# Tuning a minibinder against sarcosine oxidase subunit gamma

Target, sarcosine oxidase subunit gamma from Pseudomonadota: MSEAVSALNGAEYEGAVLVQDAGLQGMITLRGDLAGAALGKALHDLCSLAVPAPRRMTSAGTRSALWMSPDELLVLCPYGDAPRLASGLQAALAGEHALVATISDARAMFTLDGASLREVLAKLAPVDMAPGRIEPGEVRRTRLAQVAAAFWLEREGRARVVCFRSVARYVFDILSDAASPDAAVGVFDGR

Starting minibinder, 63 residues: MSLKETLDRIAEALEVSITYYKAKNGVERFIIAFRDKDGENWALMLKVEGSKIEHKLYKLEEQ

The predicted pose of the binder on its target:
């Protein structure tokens, strides 16, 4: 049996921004009543996380919760922790209309590092990437050149992108091409 | 699959969407996402620089 491997085995591209396969990441989908006391308590007690407001994220240490839709969160944690945390969350929500599943191996995650990351994402997503329109701590569930994806800014100059594992190579390649120096369009450089 | 064969498939596609941008140096990028007549999803990346065309075809499968 092979050991767990991230979608693109640590692939990276250094262009206008650094595009990297983020490596193994624990990922849990959590569906339910995001305004409900039971879900909020479970997330707090087991993960030390507050339920994020719409289009935002919350973080504590190595764990985060990202708002995906009115009834869905994506919970991030260290890869090895995801099965245990998912089981705990499911047990805590047993009396609720909720779904908890580990999806770590069904997704791919990339990081973008660099001052130009807004221009890179703007080429591929129908999201206004201008300063003030999306800020650190905000999440967008969208499409990158027509494949489903989500991304968020952790700080200025640092973003993460998540997509289905089956399209990982495509997403990495379009991000890398958009980040190549000969793809610059100057969208945010004074206009 | 050749570029011509891919373009022929695109001509019969059920759905087509194009992402386009042109770099400052004039190099053009087309990303053509399409759903072929058999329901399969694809993306064709084109990089056009003068008379030179580079392409790569991706099959977009769900897990």

The binder laid four strands across a mostly helical site. The target offered a nonpolar patch (A145, V147, V167, Y170, I174) beside several acidic residues (D173, D177, D182). Every residue named here with a number above 100 is the target's, and the rest are the binder's. All structures and outcomes are computed predictions, and none was measured in the lab.

Each step was made from the current lead and compared with it, beginning with the starting design.

## The strands facing target D177

Step 1 combined Y21Q, V27I, R29E and A43T, and by the model's reckoning gave a far weaker binder. In the lead, Y21 on strand 1 lay against target K123 and A178 and hydrogen-bonded to D177, while R29 on strand 2 formed salt bridges with D177 and D182. V27 grazed D182, and A43 touched Y170. The variant could not be placed reliably. Glutamate among aspartates would plausibly be repelled, but no mutation was isolated.

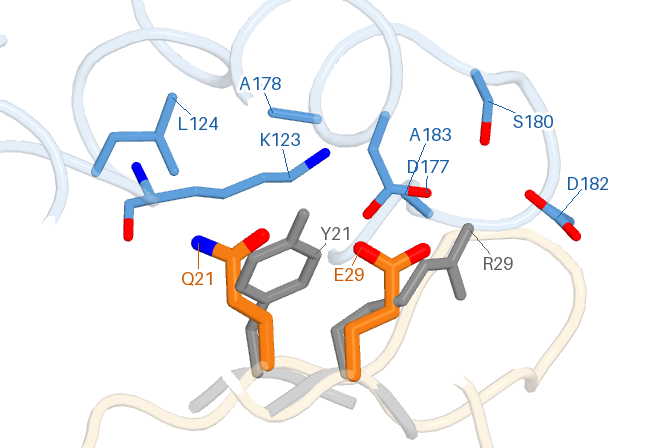
R29E and Y21Q laid onto the earlier pose near target K123, D177 and D182, with old side chains gray, new ones orange and target residues blue. Here and below, any dashes link polar atoms that lie close in one sampled model; the description keeps to bonds found in a majority of the models.

Step 2 tried Y21M alone, and the complex was predicted to form far less readily. No dependable pose emerged. Methionine is hydrophobic but has neither ring nor hydroxyl, which suggests that nonpolar bulk alone could not replace tyrosine against target K123 and A178.

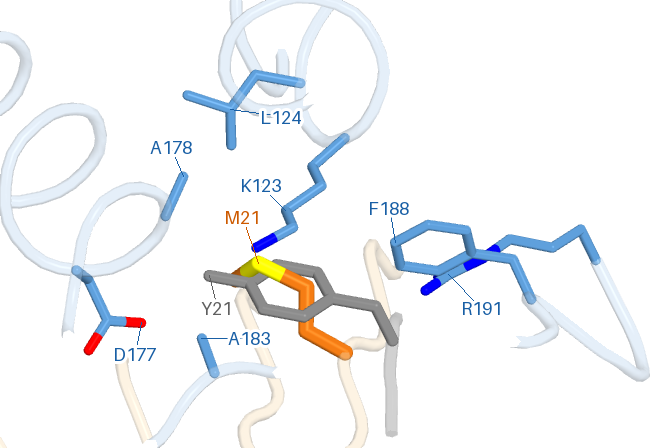
Y21M near target K123, L124, D177 and A178.

In step 3, with Y21R, R29T, L60A and Q63S, modelled recognition of the target was far poorer, leaving the pose uncertain. Besides replacing Y21 and R29, this trimmed L60, which had rested on target V147, V167 and Y170 from strand 4. Q63 had only brushed S166. Any of the first three changes could have been costly.

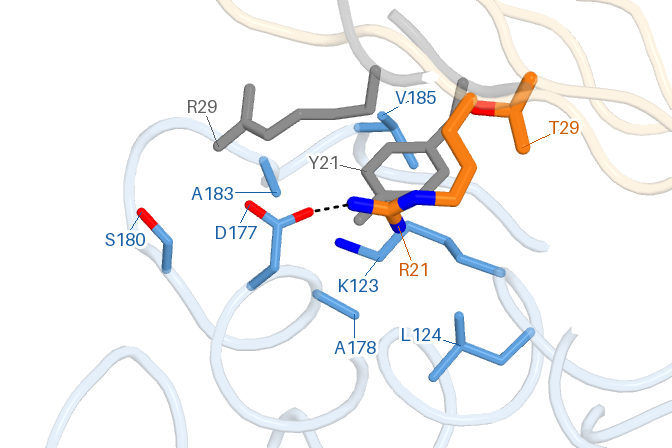
Y21R and R29T near target K123, D177, A178 and S180.

## The tail and the middle of the sheet

Step 4, E62N, did not appreciably alter predicted binding and was not kept. Both side chains merely skimmed target S166 from the binder's tail, so the charge probably mattered little. Elsewhere, N25 lost its packing against D182.

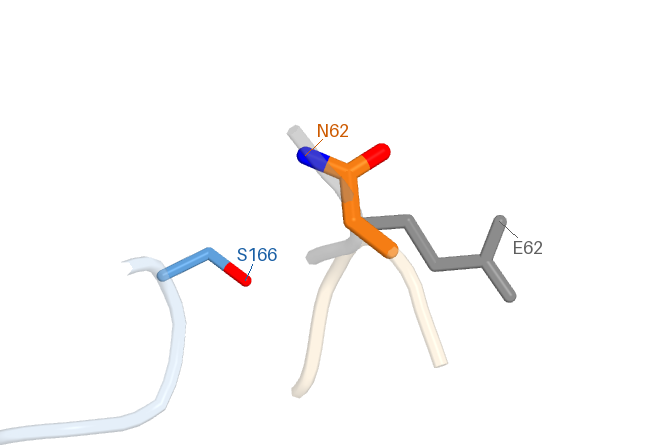
E62N beside target S166.

Step 5 brought K24Q, I31K, L60V and Q63D, and the model judged it a much weaker binder, with no trustworthy pose. K24 had paired with target D189, and I31 on strand 2 had nestled against A145, Y170 and I174. Burying a lysine in that nonpolar patch is a likely penalty, though the shortened residue 60 or the other mutations may have contributed.

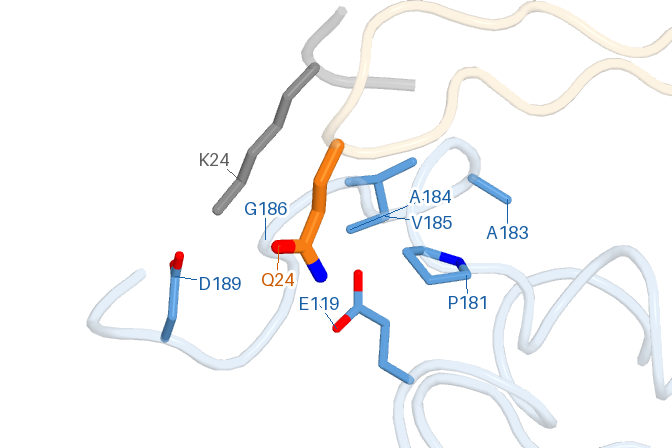
K24Q laid onto the earlier pose near target A184, V185 and D189.

With R29L in step 6, the complex was expected to form less readily. Leucine still leaned on target D177 but gave up both salt bridges, the hydrogen bond to S180 and the contact with A183. The bridge from binder K47 to D182 also disappeared. This acidic surface seemed to favor a positive partner.

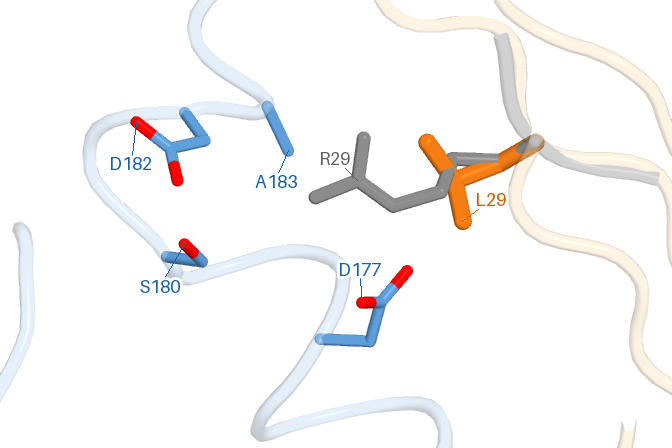
R29L near target D177, S180, D182 and A183.

In step 7, R29G left computed recognition far poorer, and the binder had no convincing placement. Glycine removes even the packing that leucine kept and tends to destabilize strands, and either effect could explain the larger drop.

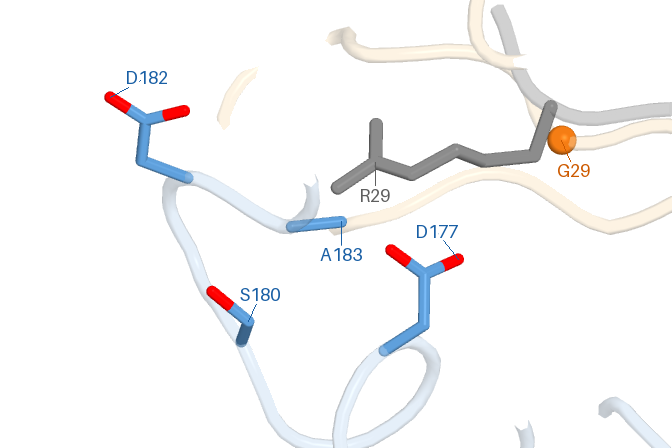
R29G near target D177, S180, D182 and A183.

## The turn beside the target's D182 loop

Step 8, K24R, left predicted binding about the same. Lysine had bridged to target D189 and touched V185, with a backbone hydrogen bond to A184. Arginine only grazed D182 and G186, and neighboring contacts loosened. Y21 gained a hydrogen bond to the A178 backbone, which may have compensated.

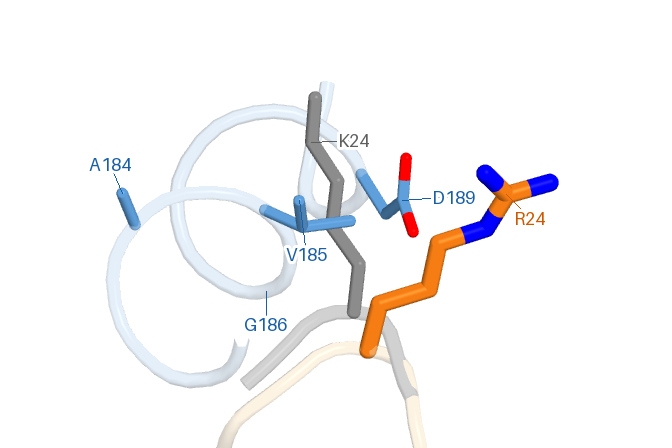
K24R near target A184, V185, G186 and D189.

Step 9, N25H, gave about as good a binder as the current lead, according to the model. This loop residue let go of target D182, and K24 lost its backbone bond to A184, while Y21 again reached the A178 backbone. These turn contacts appeared replaceable.

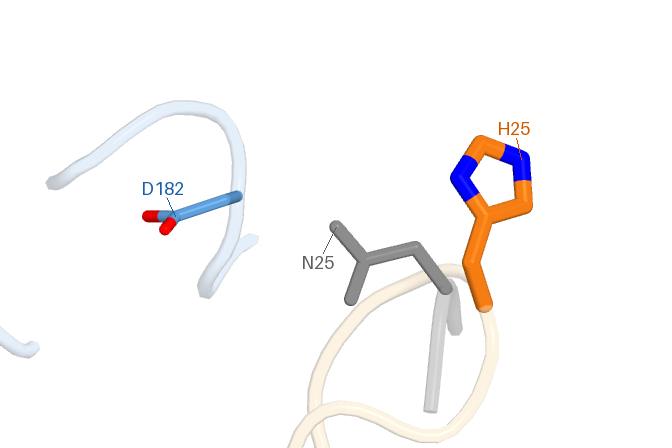
N25H beside target D182.

After A23I in step 10, the complex was predicted to form about as readily. Alanine, at the end of strand 1, had fitted against target A183, whereas the bulkier isoleucine made only glancing contacts in a shifted pose. R29 lost its links to S180 and D182, perhaps offset by new packing of Y21 on L124 and K24 on D182. None of these three mutations was kept.

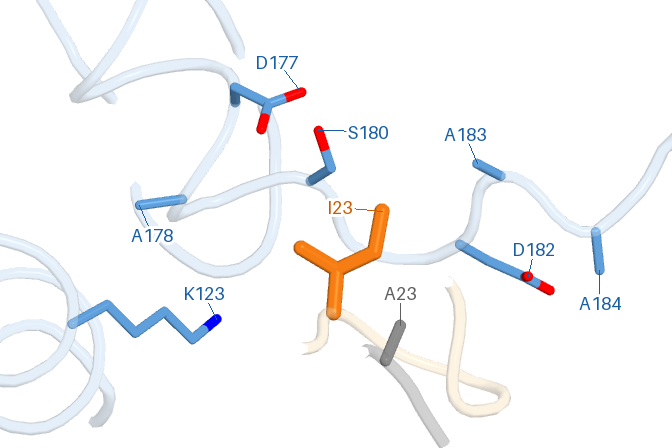
A23I near target K123, D177, S180 and A183.

## The sheet over target Q146 and D173

Step 11 combined T19L, R29W, Y58V and Q63L, and modelled recognition was far poorer, without a reliable pose. T19 had touched target A145. Y58 on strand 4 had lain against R169, Y170 and D173, hydrogen-bonding to the last. Losing that ring along with the R29 charge was plausibly expensive, but the effects could not be separated.

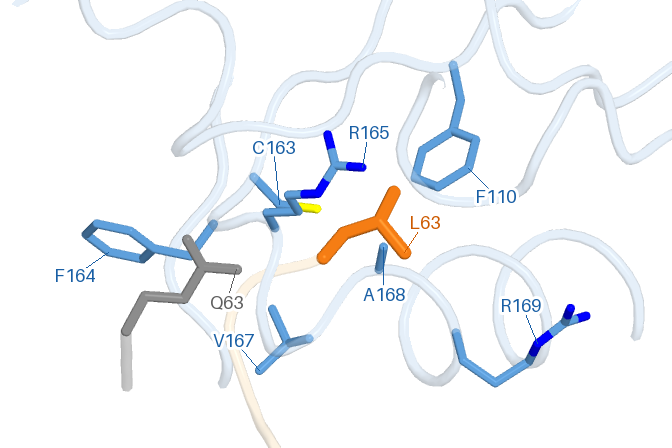
Q63L laid onto the earlier pose near target F164, R165, V167 and R169.

Step 12, A33T, boosted predicted binding and became the current lead. Both residues sat against target Q146 from strand 2. Threonine is slightly larger and well suited to strands, so it may have fitted more snugly or steadied the sheet. Y21 also gained its bond to the A178 backbone, but that had appeared before without any net benefit.

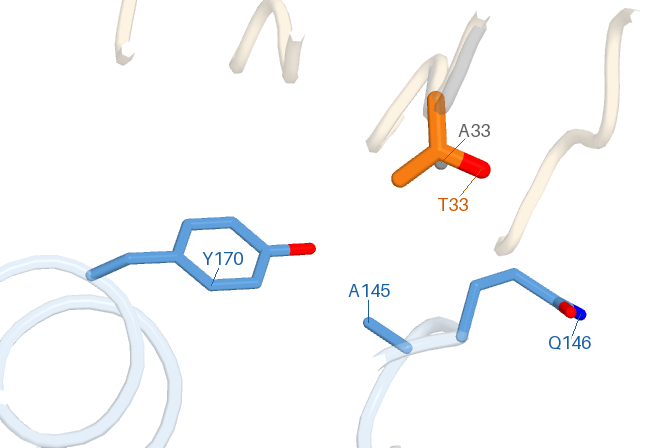
A33T near target A145, Q146 and Y170.

Step 13 added K56R, which the model rated a stronger binder, and it was carried forward with A33T. This strand 4 position kept its salt bridge to target D173, where arginine's broad guanidinium group may pair better than lysine's amine. Elsewhere, K24 gained packing on V185 and G186 and R29 bonded to the D182 backbone, while Y21 lost its hydrogen bonds to D177 and A178.

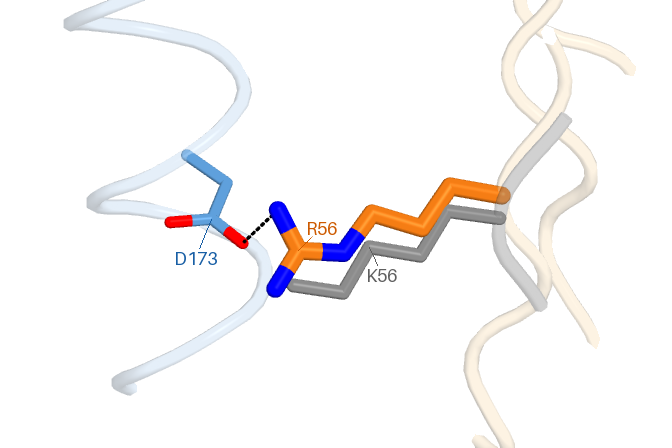
K56R beside target D173.

## The first hairpin and the outer loops

With K22V in step 14, the complex was expected to form far less readily. K22 on strand 1 had scarcely reached target V185, and valine made no lasting contact. K24 and R29 lost their bonds to the target backbone, R56 came near the like-charged target R169, and Y21 regained its hydrogen bonds. These changes did not clearly explain so large a drop.

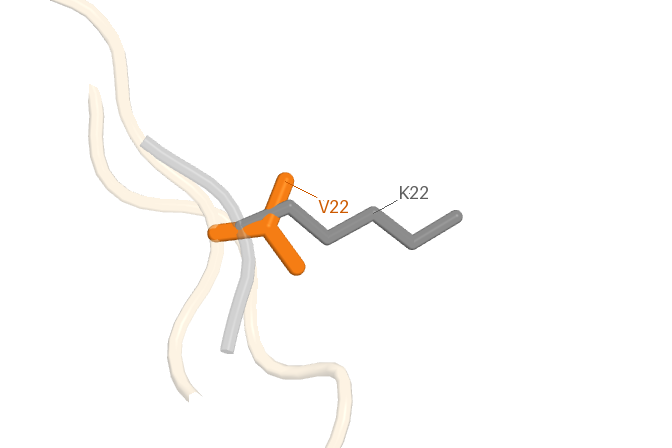
K22V, with no target residue close enough to draw.

In step 15, N25L made computed recognition far poorer. Asparagine had only brushed target D182 and leucine had no steady partner, yet the pose shifted. S17 lost Q146, T19 moved from A145 to Q146, and Y20 met L124 and D177. Since histidine had been tolerated in the earlier lead, leucine may have upset the turn itself.

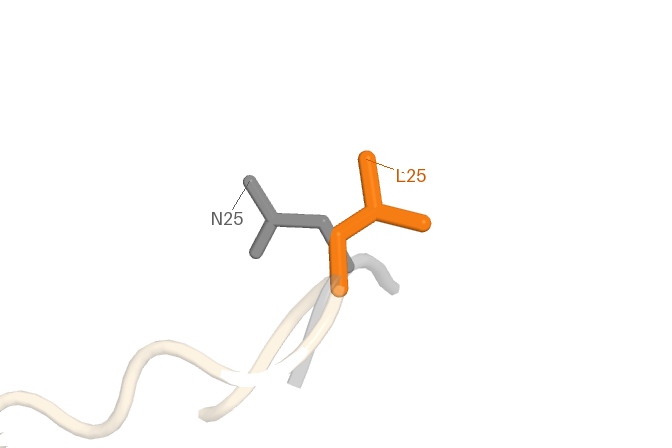
N25L, with the old binder laid onto the new pose and no target residue close enough to draw.

Step 16, with N25G, R29K, E61Q and E62F, reduced predicted binding. In a shifted pose, K29 held target D177 but lost D182 and A183, while A23 and K24 lost contacts with the same loop. In the tail, Q61 made a backbone hydrogen bond to S166 and F62 settled on V147 and V167, apparently too little to compensate. No single mutation could be blamed.

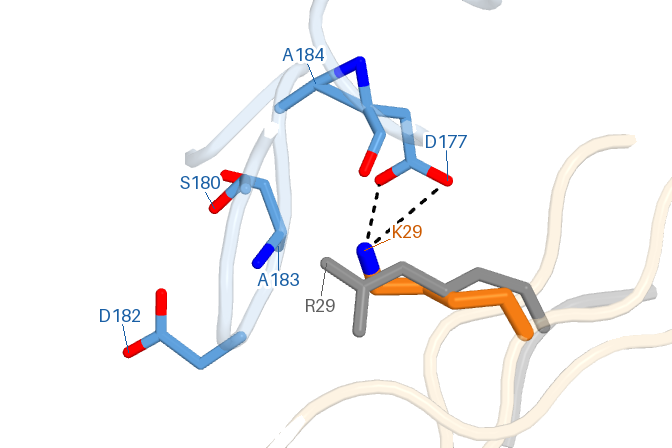
R29K near target D177, S180, D182 and A183.

Step 17 combined V16S, S17N, V27I and S51D, a stronger binder by the model's reckoning, and all four were kept. N17 on strand 1 stayed against target Q146 but lacked serine's hydrogen bond. I27 on strand 2 rested on D182, which valine had only grazed. Loop positions 16 and 51 had no steady target contact before or after. The added packing may have helped, but the credit belongs to the group.

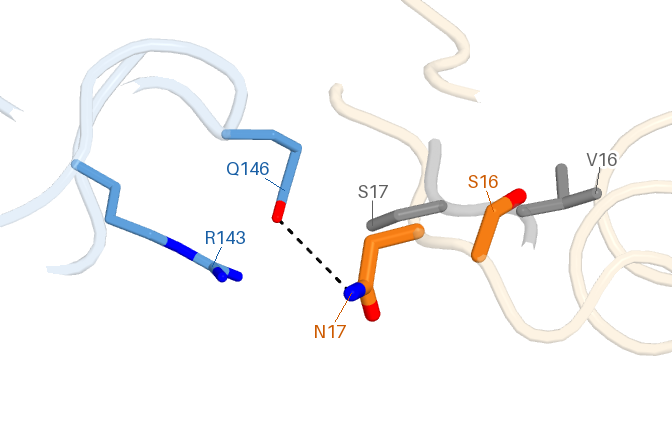
S17N and V16S near target R143 and Q146.

## The whole interface

The best design carried V16S, S17N, V27I, A33T, S51D and K56R. It was predicted to bind far better than the start, with a confidently modelled interface.

Final sequence: MSLKETLDRIAEALESNITYYKAKNGIERFIITFRDKDGENWALMLKVEGDKIEHRLYKLEEQ

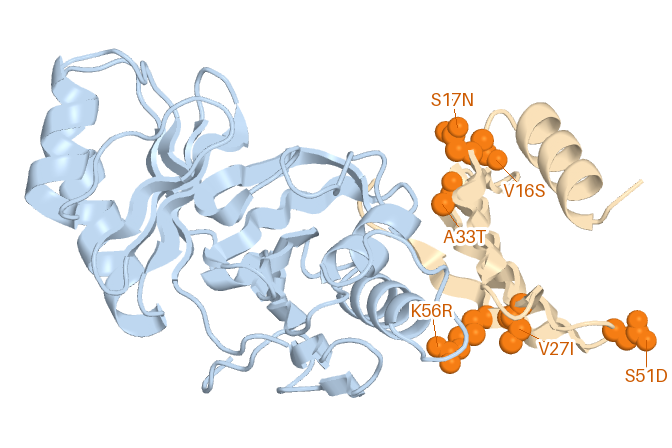
The final complex, with the target pale blue, the binder pale orange and side chains that differ from the start as orange spheres.

The predictions favored a sheet with positive charges facing the target's aspartates: arginine at 29 for D177 and D182, alongside K47, and arginine at 56 for D173. They also favored tyrosine at 21 against K123 and A178, and threonine at 33 against Q146. Binder I31, A43, M45, Y58 and L60 covered the nonpolar patch around Y170, so hydrophobic or aromatic side chains look appropriate there, although none was tested alone.

The predictions argued against leucine or glycine at 29, methionine at 21, valine at 22 and leucine at 25, even though the last two positions hardly touched the target. Less directly, they discouraged putting a charge at 31 or shrinking residues 58 and 60.